Designing a minibinder against desulfoferrodoxin

A histidine on a strand of the target, desulfoferrodoxin from Clostridia, stands out in a site made mostly of loops. Those loops present acidic and nonpolar side chains to the strands of an 86-residue minibinder.

Target sequence: MELKFYVCEHCGNMVEMVKSSGVPMMCCGQKMTEIIPGTVDAAREKHVPVYEVNGNAVLVRVGAVEHPMQDVHYIEWIALQTRQGVQRKALKPGEKPEASFALCEGDEVVAAYAYCNLHGLWKA

Starting binder: GYEELAAELRRQGLEAKLVRDGPLRPPKGVHVRARDPRDPDAYVDHVVKLFADNRAEVRVVDQNAERYREEALRRVQRIADEVVRR

The two are predicted to dock like this:
């Protein structure tokens, strides 16, 4: 199951749809816009996350070529979807574009997500 | 300011957009995509920052066209410099 993210184009609120009833989400009097991974035309090698699993540790890096982490251009957050849940870590300019996660016993990675303030959402 | 810069970049055929921490926050830069006129799939993305001393700083932030990079940077820098001289 793919994670679903939405943004209000008026106020900038960003949400994840934890449970869908099929009713559209509204913000500021209008439908929120779904953020579809990989739809912004930008360098894939800098944006598509890559991850390594070593035991119960998962390191997600963005991407195979390191993305800039500048005040006007950076990765805002990384999310890890596993069979048992979702973890998300916010990043700030000046940090490395990466995040470490721990898996509970019997858990498995399903997908990794990264959001760039200029170039949108990306998934691996 | 940033709105005048974005408007001038658009007038000159570049894809320009204000950089903000949210739609209701003041701009902190302008994102600019320059496409190679000989290969429209080739692009160079920049961010322009303006400073109080009428100076514009242009940085390349993404690209798929190394050969166009220097020309694109010069074009964006020239336009930004002209706007700040006004």
């Amino acid at each position: 199951m793919e994670l679903k993210f939405y943004v209000c184009e008026h106020c900038g609120n960003m949400v994840e749809m934890v449970k869908s009833s099929g009713v559209p989400m509204m913000c500021c009097g209008q439908k929120m816009t779904e953020i579809i991974p990989g739809t912004v035309d930008a360098a894939r090698e800098k944006h598509v996350p890559v991850y390594e699993v070593n035991g119960n540790a998962v390191l997600v890096r963005v991407g195979a070529v390191e993305h800039p982490m500048q005040d006007v251009h950076y990765i805002e957050w990384i999310a890890l979807q596993t069979r048992q849940g979702v973890q998300r870590k916010a990043l700030k300019p000046g940090e490395k574009p990466e995040a470490s996660f721990a898996l509970c016993e019997g858990d498995e990675v399903v997908a990794a997500y990264a959001y760039c303030n200029l170039h949108g959402l990306w998934k691996a | 300011g940033y709105e005048e810069l974005a408007a001038e970049l658009r007038r000159q055929g570049l894809e320009a957009k204000l950089v903000r921490d949210g739609p209701l926050r003041p701009p902190k830069g302008v994102h600019v995509r320059a496409r190679d006129p000989r290969d429209p799939d080739a692009y160079v993305d920049h961010v322009v920052k303006l400073f109080a001393d009428n100076r514009a700083e242009v940085r390349v932030v993404d690209q798929n066209a190394e050969r166009y990079r220097e020309e694109a940077l010069r074009r964006v820098q020239r336009i930004a410099d002209e706007v700040v001289r006004r």

Every structure and outcome here reflects how a predictive model sees the interface, and none comes from an experiment. Each step mutates the parent, meaning the best binder so far. Target residues are marked as such, and all others belong to the binder.

1. Q: D62, on strand 4, hydrogen-bonds to the backbone of target A43 and rests against target H119. What does D62->S do? A: The mutation is computed to be unfavorable, and the starting design remains the parent. The variant has no reliable placement on the target. Serine may be too short to do the carboxylate's work.

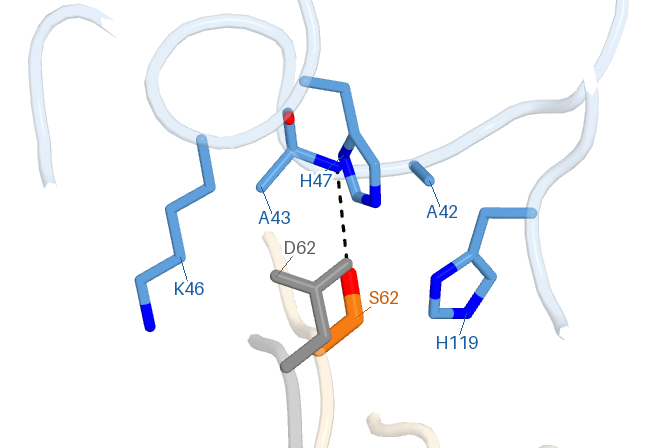
D62->S, with the old side chain in gray, the new one in orange, and target A42, A43, K46, H47 and H119 in blue. The close-ups each come from a single predicted structure, whose polar contacts are dashed; the description keeps to bonds found in a majority of the models.

2. Q: R35, on strand 2, grazes target D41, while D62 meets target A43 and H119. How does R35->M/D62->P fare? A: The predicted effect is negative, so the parent stays. No clear binding arrangement emerges. Proline removes the carboxylate and could distort the strand, although R35->M may share the blame.

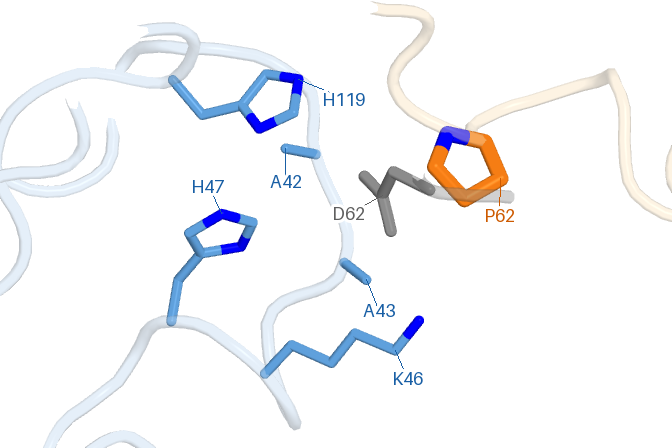
D62->P, with the variant overlaid on the parent's pose, near target A42, A43 and H119.

3. Q: R33, on strand 2, forms a salt bridge with target D41 and bonds to its backbone. R59, on strand 4, brushes target Q70. What follows from R33->E/R59->F? A: The pair is computed to be unfavorable and is dropped. The binder's position becomes uncertain. Glutamate would plausibly repel target D41, but neither mutation is tested alone.

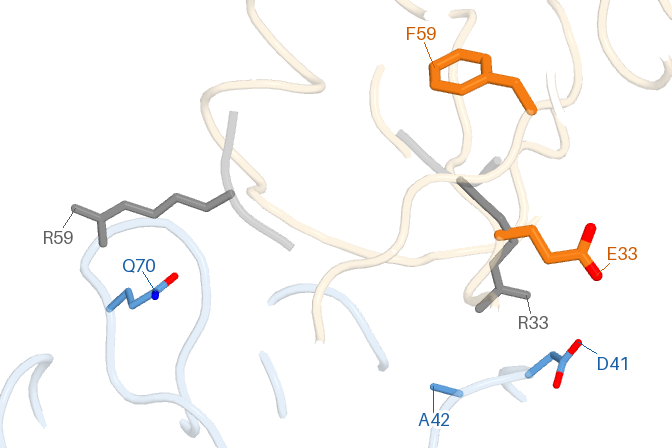
R33->E/R59->F beside target D41, A42 and Q70.

4. Q: Y43, on strand 3, hydrogen-bonds to the backbone of target A43. What happens with Y43->N? A: The predicted effect is strongly positive, and this variant becomes the parent. N43 bonds to target D41 instead. K28 gains packing and a salt bridge with target D71, and D62 reaches target A42, while V19 leaves target L118 and P23 leaves target H10 and G12. Engaging target D41 may let the strands settle better against the acidic loops.

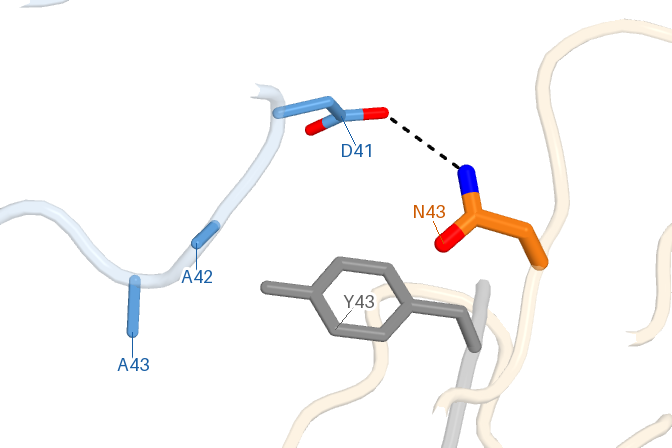
Y43->N beside target D41, A42 and A43.

5. Q: K28, on strand 2, holds target D71 through a salt bridge and a backbone hydrogen bond. Both it and V47, on strand 3, lean on target V72. What does K28->H/V47->F do? A: It is computed to be highly unfavorable, and the parent stands. No dependable complex is predicted. Histidine lacks lysine's reach and steady charge, and phenylalanine may crowd target V72, so either could be responsible.

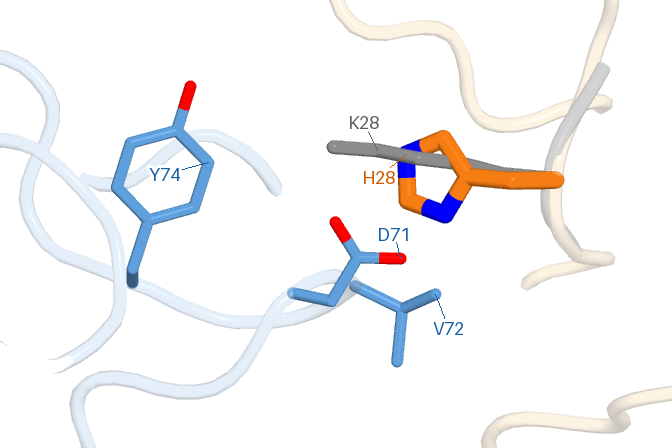
K28->H, with the variant overlaid on the parent's pose, near target D71, V72 and Y74.

6. Q: Neither V48, on strand 3, nor V84, on helix 2, keeps contact with the target. What comes of V48->I/V84->A? A: The predicted effect is strongly negative, and both are discarded. The binder can no longer be placed with confidence. The contacts do not explain this, though a disturbance within the binder's own fold is possible.

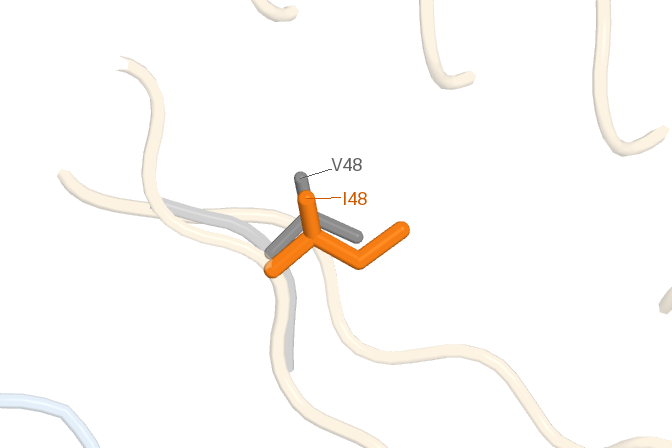
V48->I, with no target residue near enough to draw.

7. Q: D45, on strand 3, hydrogen-bonds to target H119. How does D45->L compare? A: Leucine is computed to be very unfavorable, so D45 stays. The variant finds no well-defined position. Although similar to aspartate in shape, the leucine side chain cannot hydrogen-bond, which probably leaves the target histidine without its polar partner.

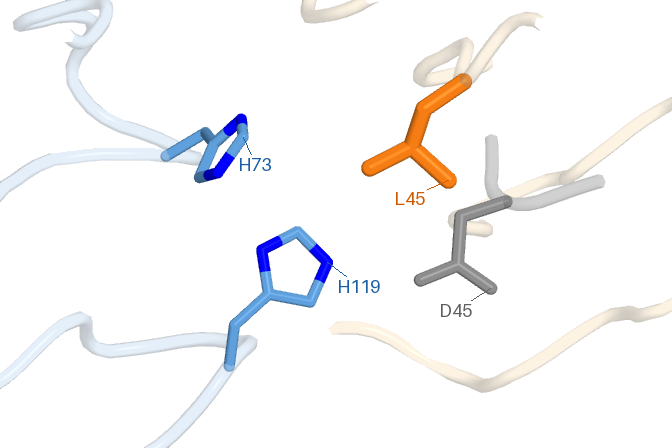
D45->L beside target H73 and H119.

8. Q: On strand 3, N43 bonds to target D41 and K49 lies against target V72. What is the effect of N43->R/K49->Q? A: The pair is computed to be favorable, and both mutations enter the parent. R43 lies along target D41 and forms a salt bridge with it, while Q49 stays on target V72. V19 regains target L118, and H31 adds a hydrogen bond to target H119. Charge pairing is a plausible reason, but the gain could also come from Q49.

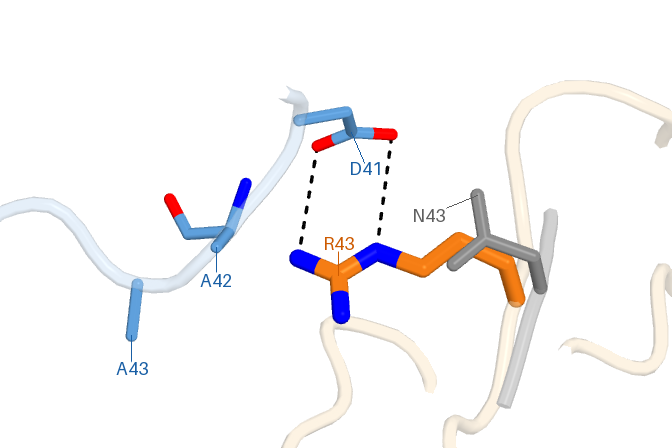
N43->R beside target D41, A42 and A43.

9. Q: R43 now presses against target D41 and pairs with its charge. What does R43->L do? A: The predicted effect is about neutral, and the parent keeps R43. L43 still contacts target D41, without a salt bridge. H31 loses its bond to target H119, and R33 its packing against target D41. The salt bridge from position 43 thus seems dispensable, and close contact may be enough.

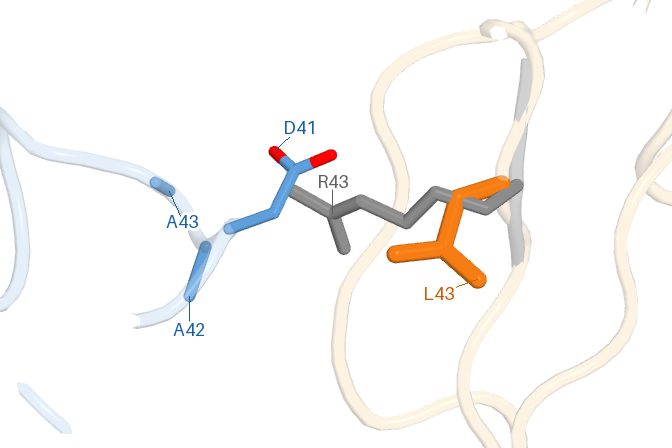
R43->L beside target D41, A42 and A43.

10. Q: H31, on strand 2, touches target L118 and bonds to target H119, while R43 pairs with target D41. How does H31->N/R43->Y fare? A: It is computed to be roughly neutral, leaving the parent unchanged. N31 keeps target L118 and Y43 rests on target D41, though R33 stops packing there. The bond from H31 appears optional. Tyrosine is tolerated in this setting, so its bulk alone is unlikely to explain step 4.

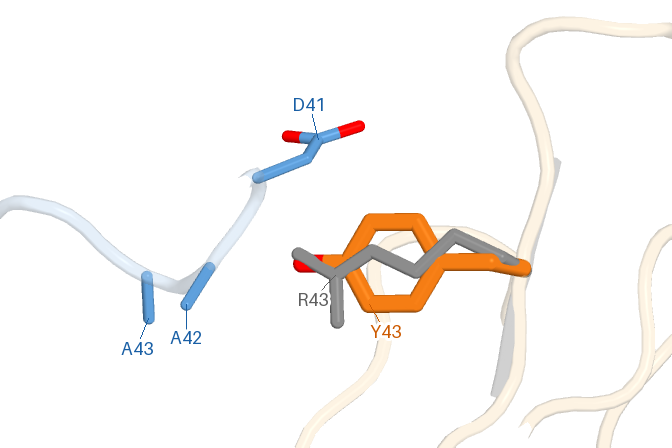
R43->Y beside target D41, A42 and A43.

11. Q: K28 forms a salt bridge with target D71, as R43 does with target D41. What results from K28->G/R43->S? A: The predicted effect is large and negative, and the parent is retained. Neither new residue stays in contact with the target. The H31 bond to target H119 and the R33 packing on target D41 also go. Releasing both acidic loops at once is the likely cost, with each mutation's share unknown.

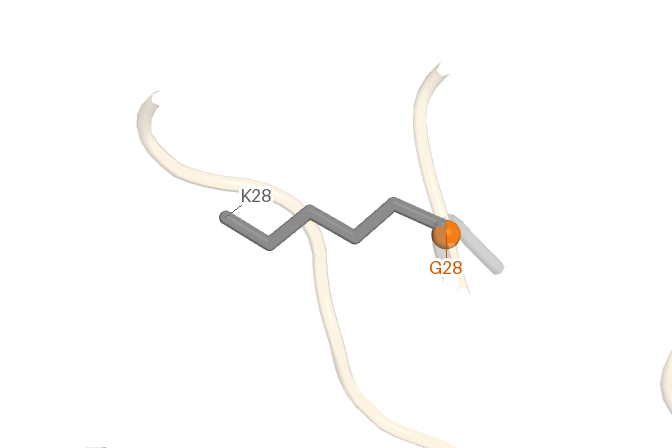
K28->G, with the old binder overlaid on the new pose and no target residue near enough to draw.

12. Q: Starting from the same salt bridges to target D71 and D41, what does K28->G/R43->Y do? A: This pair is computed to be highly unfavorable and is set aside. G28 loses hold of the target, and Y43 only skims target D41, A42 and A43. The binder shifts: R20 reaches target E9 and G12, P23 trades target C11 for target D71, and V19 leaves target V72. Since tyrosine is tolerated in step 10, suspicion falls on K28->G.

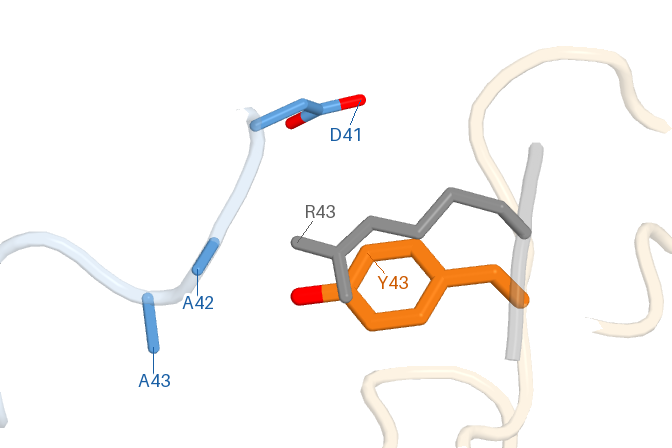
R43->Y shown with target D41, A42 and A43.

13. Q: D45 bonds to target H119, and N64, in a loop, lightly touches target D41. What about D45->T/N64->Q? A: The predicted effect is strongly negative, so neither is kept. T45 hardly reaches target H119, and Q64 has no lasting contact. D62 also slips off target H119, although P23 gains target H10 and G12. Read alongside step 7, this suggests that the lost hydrogen bond is the main cost.

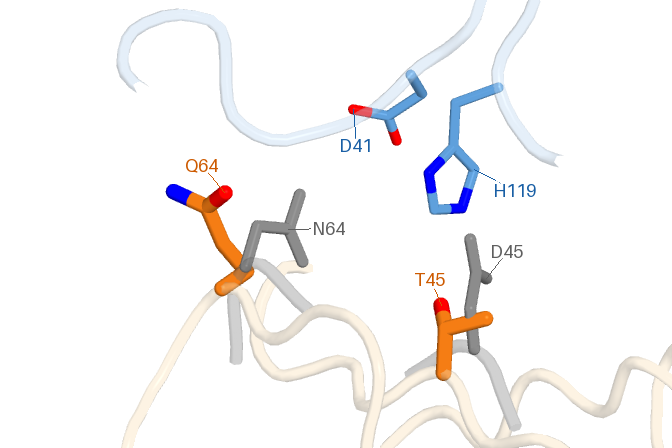
D45->T/N64->Q beside target D41 and H119.

14. Q: P23, in a loop, sits against target C11, and G29, on strand 2, makes no regular target contact. What does P23->H/G29->A do? A: The predicted effect is positive, and the variant becomes the parent. H23 touches target H10 as well as target C11, and the methyl group of A29 meets target V72. V19 leaves target L118, and H31 loses its bond to target H119. Added packing probably helps, and alanine may stiffen the strand, but the credit cannot be divided.

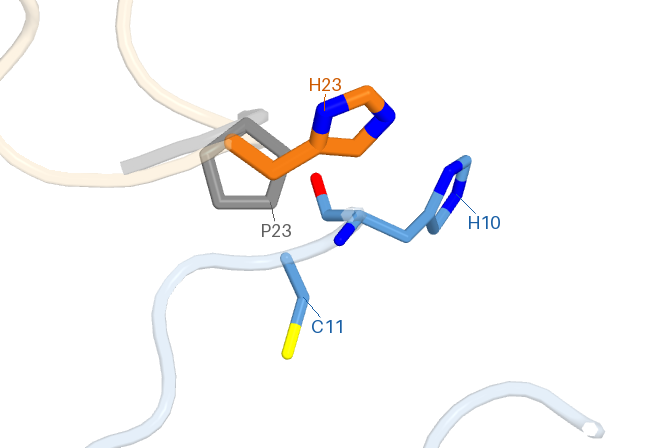
P23->H beside target H10 and C11.

15. Q: With R43 paired to target D41 and D45 bonded to target H119, how does R43->K/D45->L fare? A: It is computed to be very unfavorable, and the parent holds. K43 preserves the packing and salt bridge. L45 touches target H119 without bonding to it, and D62 loses that histidine. As in step 7, leucine is the likely cause, since nonpolar contact seems a poor substitute for this hydrogen bond.

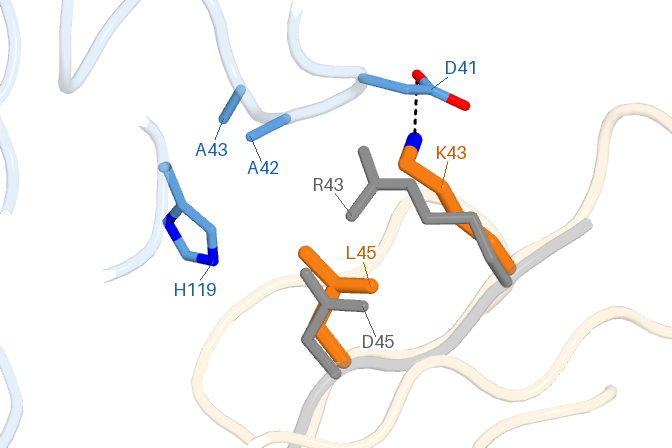
R43->K/D45->L beside target D41, A42, A43 and H119.

16. Q: K28 lies across target D71 and V72, bonding to the aspartate's backbone and pairing with its charge. What does K28->G do alone? A: The predicted effect is strongly negative, and K28 is kept. G28 has no stable contact. H23 loses target C11, A29 loses target V72 and D62 loses target A42, while R20 and D21 find bonds to target H10 and Y74, respectively. Lysine's long, charged side chain probably anchors the wider interface, and its removal could account for steps 11 and 12.

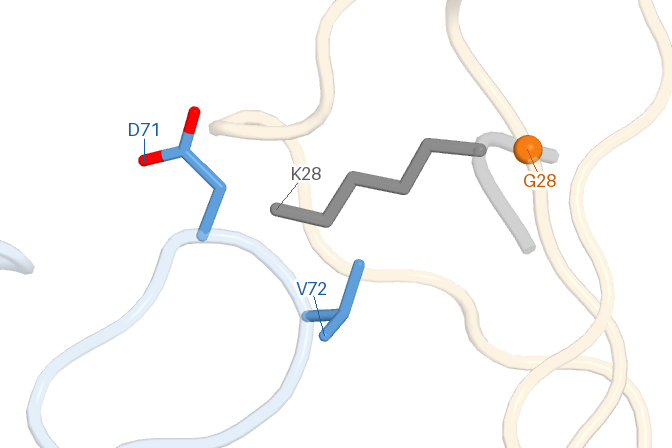
K28->G beside target D71 and V72.

17. Q: K28 engages target D71 and V72, and its neighbor A29 also touches target V72. What follows from K28->R/A29->L? A: The pair is computed to be highly unfavorable and is not adopted. R28 keeps the positive charge but no consistent target contact, while L29 stays on target V72. R33 gains a salt bridge with target D41, and V61 reaches target L118. Arginine may fit poorly, or the larger leucine may push it away.

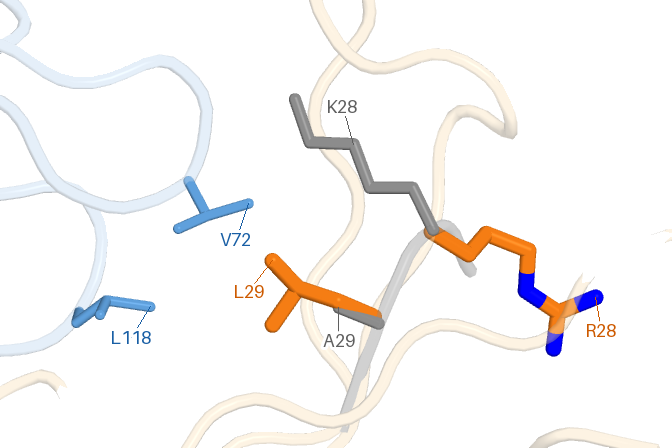
K28->R/A29->L, with the old binder overlaid on the new pose, near target V72 and L118.

The best design comes from step 14 and differs from the start by P23->H/G29->A/Y43->R/K49->Q. It is computed to be far more favorable than the starting binder, and its interface is predicted with confidence.

Final binder: GYEELAAELRRQGLEAKLVRDGHLRPPKAVHVRARDPRDPDARVDHVVQLFADNRAEVRVVDQNAERYREEALRRVQRIADEVVRR

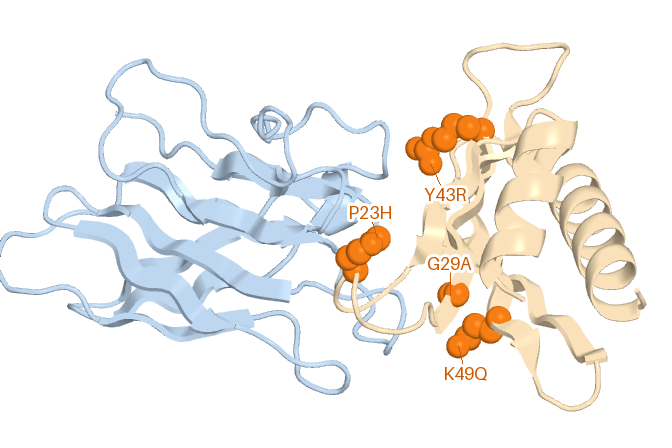
The whole final complex, with the target in pale blue, the binder in pale orange, and side chains that differ from the start as orange spheres.

The predictions favor a binder whose strands offer polar partners to target H119 and the acidic loops. The clearest preferences are lysine at 28 for target D71, aspartate at 45 for target H119, and aspartate at 62 for target H119 and the backbone of target A43. Target D41 is met by R33 and by position 43, where arginine and leucine do about equally well. Small nonpolar side chains complete the modelled fit, with A29 and V47 joining Q49 on target V72, and V61 on target H73. H31 covers target L118, and H23, favored together with A29, reaches target H10 and C11.

The predictions disfavor glycine at 28, leucine at 45 and serine at 62. Paired mutations suggest, less firmly, avoiding an acid at 33, bulky residues at 29 and 47, and histidine or arginine at 28. Even mild changes outside the interface, such as those at 48 and 84 together, can carry a large predicted cost.